# Antibody Fv design against Excinuclease ABC

The target is Excinuclease ABC from Candidatus Pelagibacterales.

Target sequence: MHFVYLLISSGTKPNTYVGYTNDLFKRVTAHNSGKGAKYTRGRHWILAYYEIFKSKNLALKREHALKKNYKLRKSIKDNYLINL

Starting Fv, numbered sequentially along each chain: VH: EVQLQESGPSLVKPSQTLSLTCSVTGDFLRIFHWSWIRKFPGNKLEYMGYISYGGRTKYHPSLKSRISITRDTSKNQYYLQLNSVTTEDTATYYCASYGGEVWGAGTTVTVSS VL: DIVLTQSPATLSVTPGDSVSLSCRASQSVGQALHWYQQKSHESPRLLIKYAMMPASGIPSRFSGSGSGTDFTLSINSVETEDFGMYFCQQAYSRTITFGGGTKLEIK

This is the structural model for those sequences.
């Protein structure tokens, strides 16, 4: 299985991070242990959104599209924060 | 692959507690948020509540006094308890991922004397 | 609570027709509006999330539009497998709610 996901940082000014993985649990754990991306180091991250794909190529296309769609990422973030 | 399966009684007497189990495959229980949703006779859906991957719960206000959603990550299971049921709680009960990506098959529960 | 009103309640069509299903929210839900299909004896199936984004594996004939209070699910060239119930769901407020549904049936 292939996943495209969005993380939201904890705190008063939450940031978002979009990524791809074939192992969602391992990848989220890596971000929260400082072994993910440079951008995610030093923060606590919450999984707010994910999509499942059978094809890596389709997942990577969706990851790219989600990275470029600020309005959608903001909607996902705002929706998640309201429902905390 | 993520799969969900509801289990529990199909018949519960009024005033008793309805208890259901959702079994979740793999390690996904710890990462995702997990929901209980029911469908009444007449095709009306109600979002009952969810439990977050961190263990926090959020319930529909009309159920808040009667509902409990809990989990056991070591068993890959999460649970619904609905206290003091009436015939109006007769429905098909679904476990599902919070975002609606994966659903169990559903289990029909009848509340009757 | 945010009330979602779906119309029409029943839509009778012939395979090959194109249709639009409406969902109206009692107050703005931004883009936090999702669409589900439920066929007889099946669990609900996520079709569209965040108003316009198809879920994984959904046929291209399904599309969504709208924001705020007024949302549409479109099905281009209905196929026999598409008959069943369609529900909208909002996740904008702290109380998640569903619409009453639209039944898509064969004419």
């Amino acid at each position: 299985m292939h996943f495209v996901y969005l993380l939201i940082s904890s705190g008063t000014k939450p940031n978002t991070y979009v990524g791809y993985t074939n192992d969602l649990f391992k990848r989220v754990t890596a971000h929260n242990s400082g072994k993910g991306a440079k951008y995610t180091r030093g923060r606590h991250w919450i999984l707010a959104y994910y999509e499942i794909f059978k094809s890596k190529n389709l997942a990577l296309k969706r990851e790219h599209a989600l990275k470029k769609n600020y309005k959608l990422r903001k909607s996902i973030k705002d929706n998640y924060l309201i429902n905390l | 692959e993520v799969q969900l399966q509801e289990s529990g009684p199909s018949l519960v007497k009024p005033s008793q507690t309805l208890s259901l189990t959702c079994s979740v495959t793999g390690d996904f229980l710890r990462i995702f948020h997990w929901s209980w949703i029911r469908k009444f006779p007449g095709n009306k859906l109600e979002y009952m509540g969810y439990i977050s991957y961190g263990g926090r719960t959020k319930y529909h206000p009309s159920l808040k006094s009667r509902i409990s959603i809990t989990r056991d990550t070591s068993k890959n299971q999460y649970y619904l308890q609905l206290n003091s049921v009436t015939t109006e709680d007769t429905a098909t009960y679904y476990c599902a991922s919070y975002g609606g990506e994966v659903w169990g098959a559903g289990t029909t529960v009848t509340v009757s004397s | 609570d945010i009330v979602l009103t779906q119309s029409p309640a029943t839509l009778s069509v012939t395979p090959g027709d194109s249709v639009s299903l409406s969902c109206r929210a009692s107050q703005s839900v931004g883009q936090a509006l999702h669409w589900y299909q439920q066929k007889s004896h099946e669990s609900p199936r996520l079709l569209i999330k965040y108003a316009m984004m198809p879920a994984s594996g959904i046929p291209s004939r399904f599309s969504g539009s709208g924001s705020g209070t007024d949302f549409t699910l479109s099905i281009n060239s209905v196929e026999t497998e598409d008959f069943g119930m369609y529900f909208c769901q909002q996740a904008y407020s702290r109380t998640i709610t569903f619409g009453g549904g639209t039944k898509l049936e064969i004419k």

All complexes are computed models, and the binding outcomes drawn from them are predictions, not measurements.

## CDR-H1 and the edge of CDR-L2

The first trial combines VH Phe32Trp/Arg56Pro with VL Ala32Thr. VH Phe32 rests against target Leu24, Leu47 and Tyr50, while VH Arg56 grazes target Leu84 and VL Ala32 grazes target Asn79. The set is predicted to impair binding, so the starting design remains the parent. No reliable pose emerges, leaving the cause unresolved.

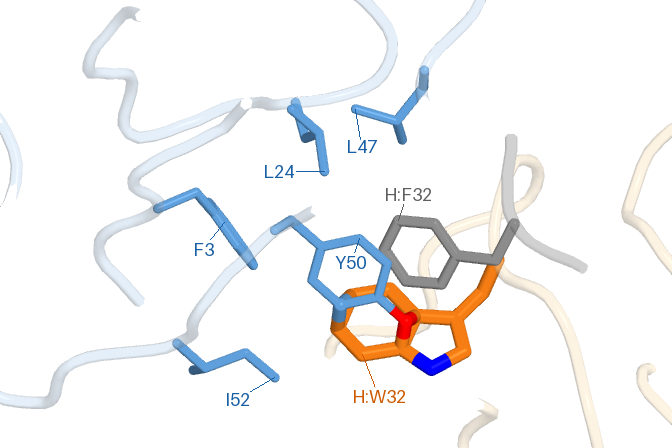
VH Phe32Trp, with the old side chain gray, the new one orange and target residues, including Leu24, Leu47 and Tyr50, blue. Only one of the repeated predictions is pictured each time, with dashes for its possible hydrogen bonds; a bond that most other predictions lack is treated as absent in the text.

VL Pro54Leu replaces a proline in marginal contact with target Glu51 and Arg62. Predicted binding is essentially unchanged, and the parent is kept. The leucine hydrogen-bonds to target Arg62 through its backbone, suggesting that the side chain matters little.

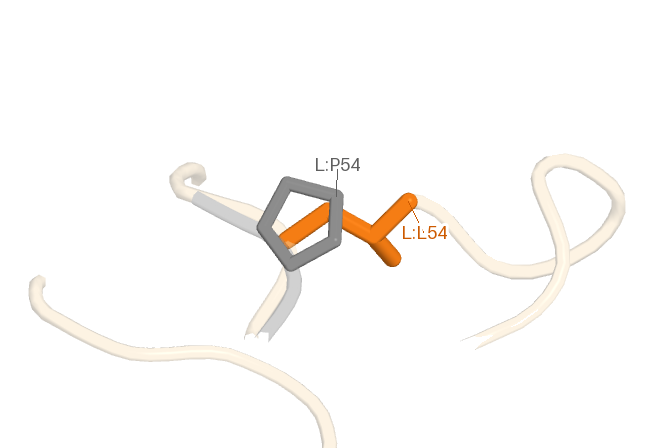
VL Pro54Leu, with no target residue near enough to draw.

Next come VH Phe28Leu/Tyr98Trp and VL Met53Leu. VH Phe28 lies against target Met1 and Phe3, VH Tyr98 skims target Asn79 and Asn83, and VL Met53 meets target Tyr49, Arg62 and Leu72. The combination is predicted to improve binding and becomes the parent. VH Leu28 has no stable contact, VH Trp98 brushes target Ala48 and Asn79, and VL Leu53 retains target Arg62 and Leu72. Elsewhere, a new salt bridge from VL Lys49 to target Glu51 may help, but the mutated residues' contacts do not explain the gain.

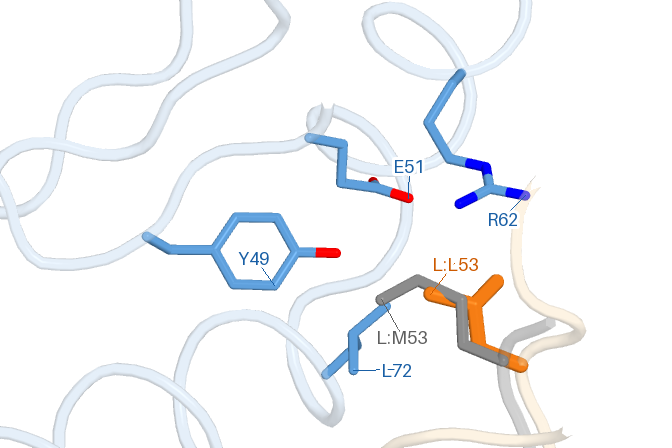
VL Met53Leu beside target Tyr49, Glu51, Arg62 and Leu72.

## CDR-L3 and the surrounding loops

In VL Gln31Asn/Ala55Met/Ala91Thr, the original Gln31 hydrogen-bonds to target Ser75, Ala55 has no lasting contact, and the Ala91 backbone bonds to target Asn83. Binding is predicted to improve, and all three mutations are carried forward. VL Asn31 preserves its bond, while VL Met55 makes only glancing contacts. VL Thr91 adds backbone and side-chain hydrogen bonds to target Asn79. Pairing a hydroxyl with that amide plausibly helps offset the loss of the VL Lys49 salt bridge, although the mutation is not tested alone.

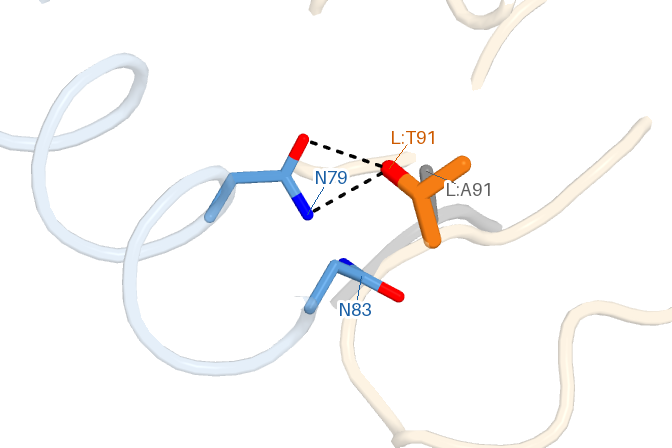
VL Ala91Thr with target Asn79 and Asn83.

VH Phe32Leu is then joined with VL Pro54Lys/Ser93Tyr. The phenylalanine contacts target Leu47 and Tyr50, the proline backbone bonds to target Arg62, and the serine grazes target Asn83. With no appreciable change in predicted binding, the parent stands. VH Leu32 still meets target Tyr50, VL Lys54 keeps the backbone bond, and VL Tyr93 stays peripheral, so the main interactions appear to survive.

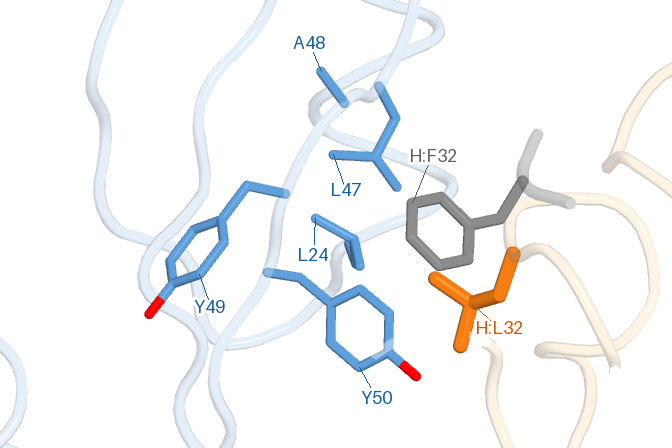
VH Phe32Leu near target Leu24, Leu47 and Tyr50.

## CDR-L2 and the target's C-terminal helix

VH Tyr53Leu with VL Met55Phe/Ser56Tyr alters a tyrosine lying on target Ile46, a methionine skimming target Tyr49, Glu51 and Arg62, and a serine against target Phe53. This trial is predicted to impair binding and is dropped. VH Leu53 loses hold of target Ile46, VL Phe55 only brushes target Tyr50, and VL Tyr56 moves to target Met1 and Ile52. The VL Pro54 backbone bond also disappears, so both lost packing and a displaced loop may contribute.

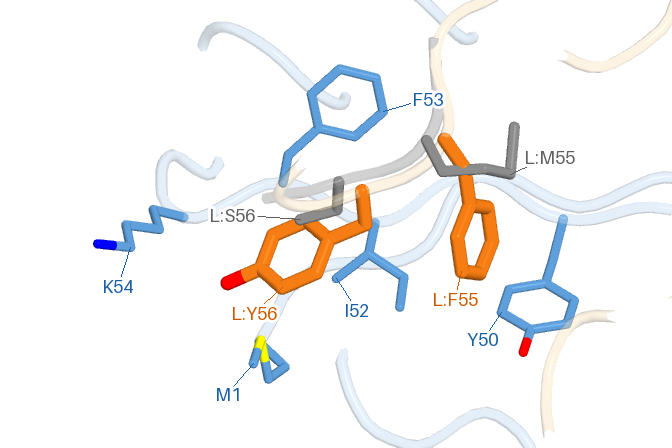
VL Met55Phe/Ser56Tyr near target Met1, Tyr50, Ile52 and Phe53, with the parent laid onto the new pose.

VL Lys49Ile/Tyr50Trp/Ser56Tyr changes the same serine, a lysine grazing target Tyr49, and a tyrosine seated against target Leu72, Ser75, Ile76 and Asn79, with a hydrogen bond to the last. Binding is predicted to be severely impaired, and the set is discarded. The complex cannot be modelled with confidence. An indole may fit poorly against the helix, though the other mutations could share responsibility.

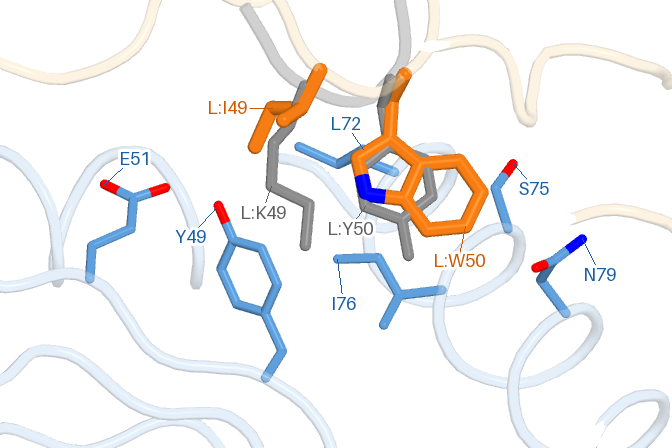
VL Lys49Ile/Tyr50Trp with target Tyr49, Glu51, Leu72, Ile76 and Asn79.

VL Tyr50Arg replaces that helix-facing tyrosine alone. It is predicted to impair binding greatly, and tyrosine is retained. Again there is no dependable pose. A flexible, charged side chain is probably a poor substitute for a flat ring against the nonpolar target Leu72 and Ile76.

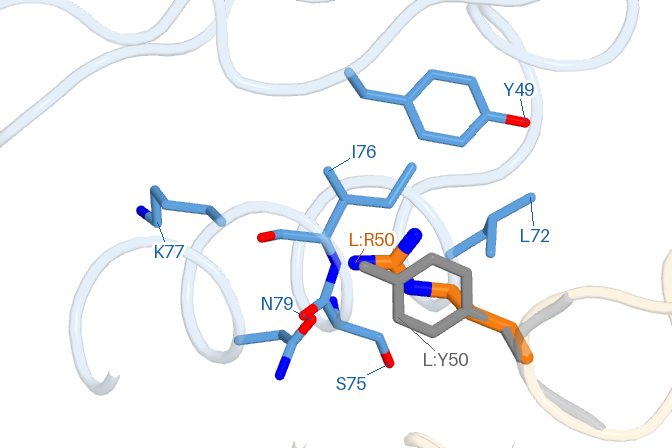
VL Tyr50Arg laid onto the parent's pose, near target Leu72, Ser75, Ile76 and Asn79.

## CDR-L1 and CDR-H1

VL Ala32Tyr enlarges a residue that only just reaches target Asn79. This mutation is predicted to improve binding and enters the parent. The ring now lies against target Ser75 and Asn79, probably covering helix surface that a methyl group leaves open. The gain comes even though VL Tyr50 loses its hydrogen bond to target Asn79.

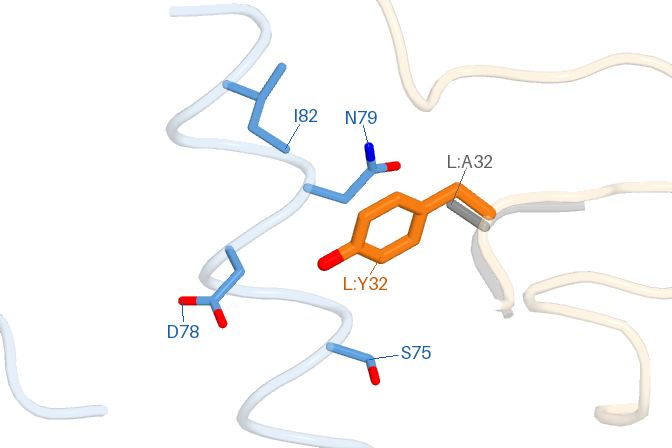
VL Ala32Tyr facing target Ser75, Asp78, Asn79 and Ile82.

The following trial pairs VH Phe32Leu/Lys58Asn with VL Met55Gln. The phenylalanine touches target Leu47, Ala48 and Tyr50, the lysine bonds to the target Leu84 backbone, and the methionine meets target Glu51. Predicted binding stays level, and nothing is adopted. VH Leu32 keeps target Leu47 and Tyr50, VH Asn58 disengages, and VL Gln55 makes only faint contact. New packing around target Leu84 may balance interactions lost at target Tyr80.

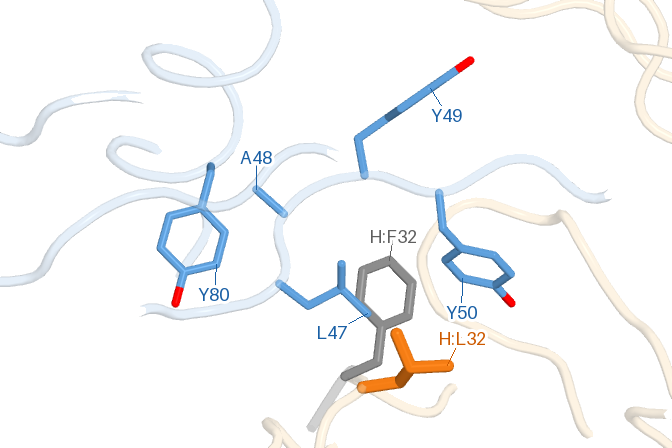
VH Phe32Leu beside target Leu47, Ala48, Tyr50 and Tyr80.

VL Asn31Ser/Tyr32Pro/Tyr92Phe replaces the asparagine bonded to target Ser75, the ring on target Ser75 and Asn79, and a tyrosine skimming target Asn79 and Ile82. The mutations are predicted to impair binding sharply and are set aside. VL Ser31 and Phe92 reproduce the earlier contacts, whereas VL Pro32 keeps only target Asn79. Loss of the ring and proline's backbone constraint are plausible causes.

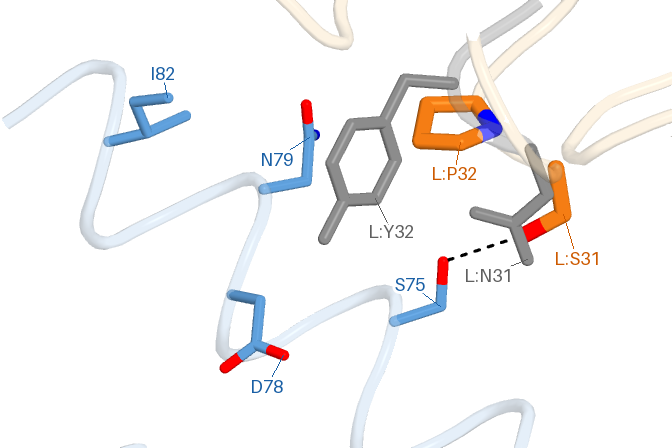
VL Asn31Ser/Tyr32Pro with target Ser75, Asp78, Asn79 and Ile82.

VH Phe32Met with VL Tyr32Asn removes two rings, the first on target Leu47, Ala48 and Tyr50, the second on target Ser75 and Asn79. The pair is predicted to impair binding, leaving the parent in place. VH Met32 gives up target Ala48, and VL Asn32 gives up target Ser75. Since methionine keeps the same contacts as the tolerated leucine, the VL mutation is the likelier cause.

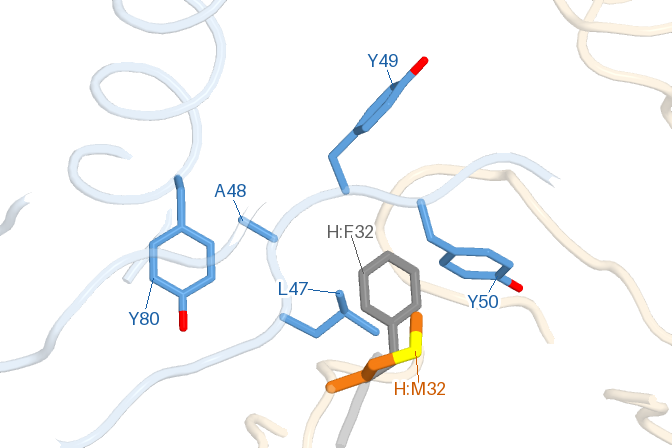
VH Phe32Met near target Leu47, Ala48 and Tyr50.

## The hydrophobic patch and the helix face

VH Ile31Glu/Tyr50Leu is tested with VL Leu53Tyr. The isoleucine nestles among target Phe25, Val28 and Leu47, the tyrosine contacts target Asn83 and bonds to its backbone, and the leucine touches target Leu72. A large impairment of binding is predicted, and the parent is kept. No trustworthy pose is available, but placing a carboxylate in a hydrophobic patch is one likely cost.

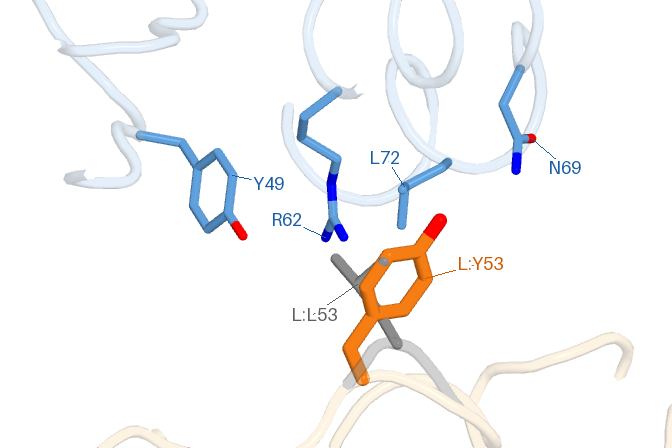
VL Leu53Tyr with target Tyr49, Arg62, Asn69 and Leu72.

VL Tyr32Ser/Ser93Leu exchanges the ring on target Ser75 and Asn79 and a serine grazing target Asn83. These mutations are predicted to impair binding and are not retained. VL Ser32 scarcely reaches target Asn79, VL Leu93 stays marginal, and VL Thr91 loses its backbone bond to target Asn79. A small residue at VL position 32 appears to leave the helix less well supported.

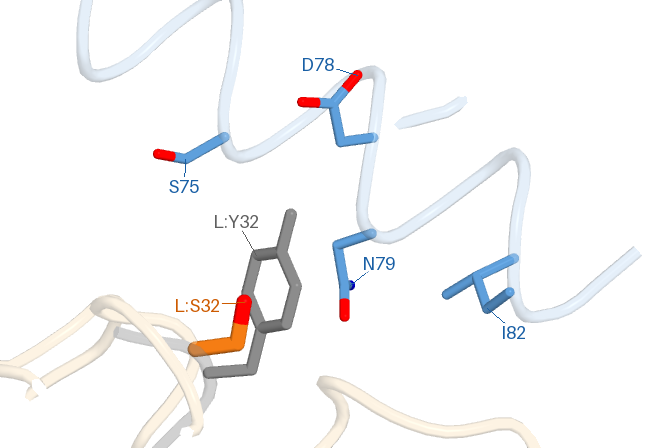
VL Tyr32Ser facing target Ser75, Asp78, Asn79 and Ile82.

VH His33Phe accompanies VL Tyr50Phe/Ser56Phe. The histidine contacts and hydrogen-bonds to target Tyr80, and the tyrosine rests on target Leu72, Ile76 and Asn79. The serine meets target Glu51 and Phe53, bonding to the former through its backbone. The set is predicted to impair binding heavily and is rejected. The pose is uncertain, so lost polar groups and added bulk remain possible explanations that cannot be separated.

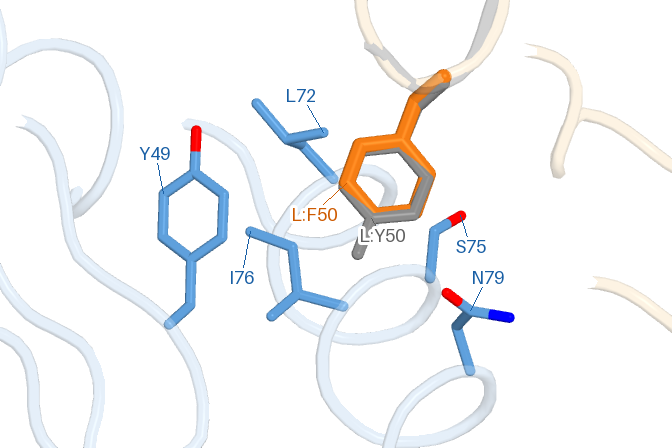
VL Tyr50Phe beside target Tyr49, Leu72, Ile76 and Asn79.

## CDR-H2 and the VL periphery

VH Tyr53Ala with VL Leu53Thr/Ser56Tyr changes residues that contact target Ile46, target Leu72, and target Glu51 and Phe53, respectively. Binding is predicted to be impaired, so the parent continues. VH Ala53 has no steady partner, and VL Thr53 only grazes target Arg62 and Leu72. VL Tyr56 reaches target Phe53 and Leu58 but loses the backbone bond. Its new contact apparently cannot make up for reduced hydrophobic packing.

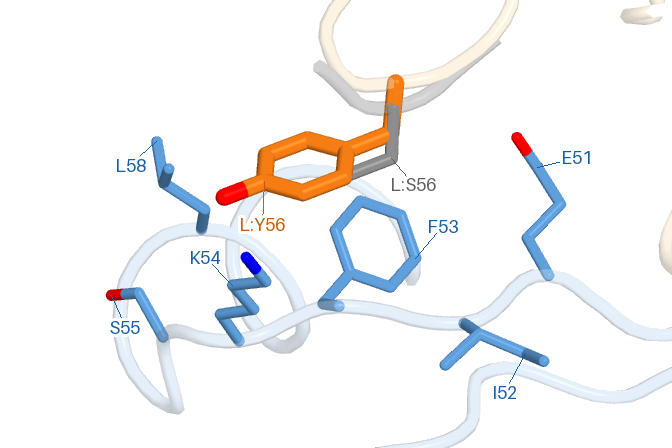
VL Ser56Tyr near target Glu51, Phe53 and Leu58.

VL Gly30Lys/Tyr92Gly replaces a glycine without stable target contact and a tyrosine brushing target Asn79 and Ile82. The pair is predicted to improve binding and becomes the parent. Contacts at both positions are unchanged and do not explain the result.

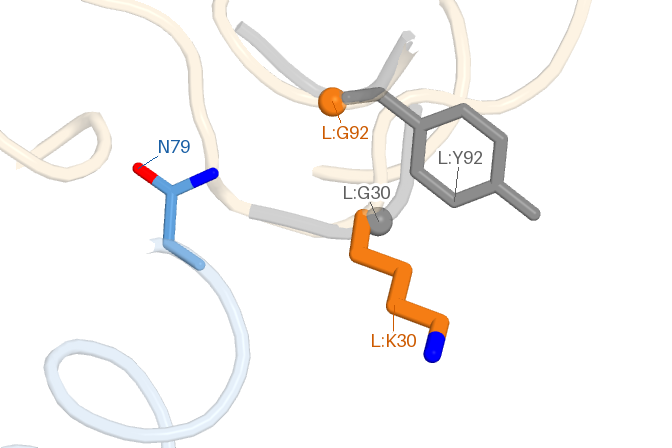
VL Gly30Lys/Tyr92Gly with target Asn79.

VH Tyr50Arg/Tyr53Arg is combined with VL Tyr32Asn. VH Tyr50 bonds to the target Asn83 backbone, VH Tyr53 lies on target Ile46, and VL Tyr32 now spans target Ser75, Asn79 and Ile82. The trial is predicted to impair binding and is not adopted. Both arginines preserve the earlier interactions, and VH Arg53 adds a hydrogen bond to target His44. VL Asn32 retains only target Asn79, again suggesting a cost to uncovering the helix.

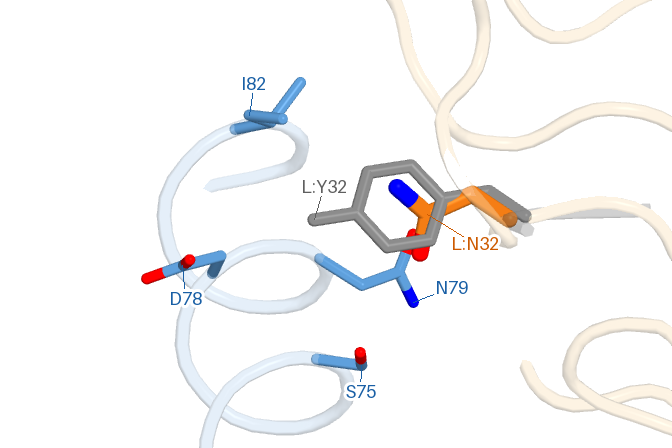
VL Tyr32Asn facing target Ser75, Asp78, Asn79 and Ile82.

## The whole interface

The best design carries VH Phe28Leu/Tyr98Trp and VL Gly30Lys/Gln31Asn/Ala32Tyr/Met53Leu/Ala55Met/Ala91Thr/Tyr92Gly. It is predicted to bind far better than the starting Fv, with a confidently modelled interface.

Final sequence: VH: EVQLQESGPSLVKPSQTLSLTCSVTGDLLRIFHWSWIRKFPGNKLEYMGYISYGGRTKYHPSLKSRISITRDTSKNQYYLQLNSVTTEDTATYYCASWGGEVWGAGTTVTVSS VL: DIVLTQSPATLSVTPGDSVSLSCRASQSVKNYLHWYQQKSHESPRLLIKYAMLPMSGIPSRFSGSGSGTDFTLSINSVETEDFGMYFCQQTGSRTITFGGGTKLEIK

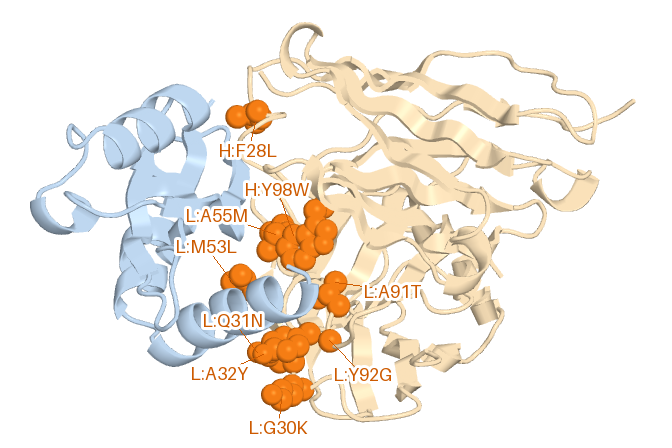
The final complex, with the target pale blue, the binder pale orange and side chains that differ from the start as orange spheres.

The predictions favor aromatic coverage of the target's C-terminal helix, with VL Tyr50 on target Leu72, Ile76 and Asn79, and VL Tyr32 on target Ser75, Asn79 and Ile82. Single mutations support both choices. Polar partners accompany these rings, although their individual contributions are untested: VL Asn31 for target Ser75, VL Thr91 for target Asn79 and Asn83, VH His33 for target Tyr80, and VH Tyr50 for the target Asn83 backbone.

On the neighboring nonpolar surfaces, the models favor hydrophobic packing by VH Ile31 around target Phe25 and Leu47, VH Phe32 or leucine at target Tyr50, VH Tyr53 at target Ile46, and VL Leu53 at target Leu72. They disfavor arginine at VL position 50 and small residues or proline at VL position 32. On the weaker evidence of combined mutations, they also argue against a negative charge at VH position 31, shortened side chains at VH position 53 and bulky rings at VL position 56.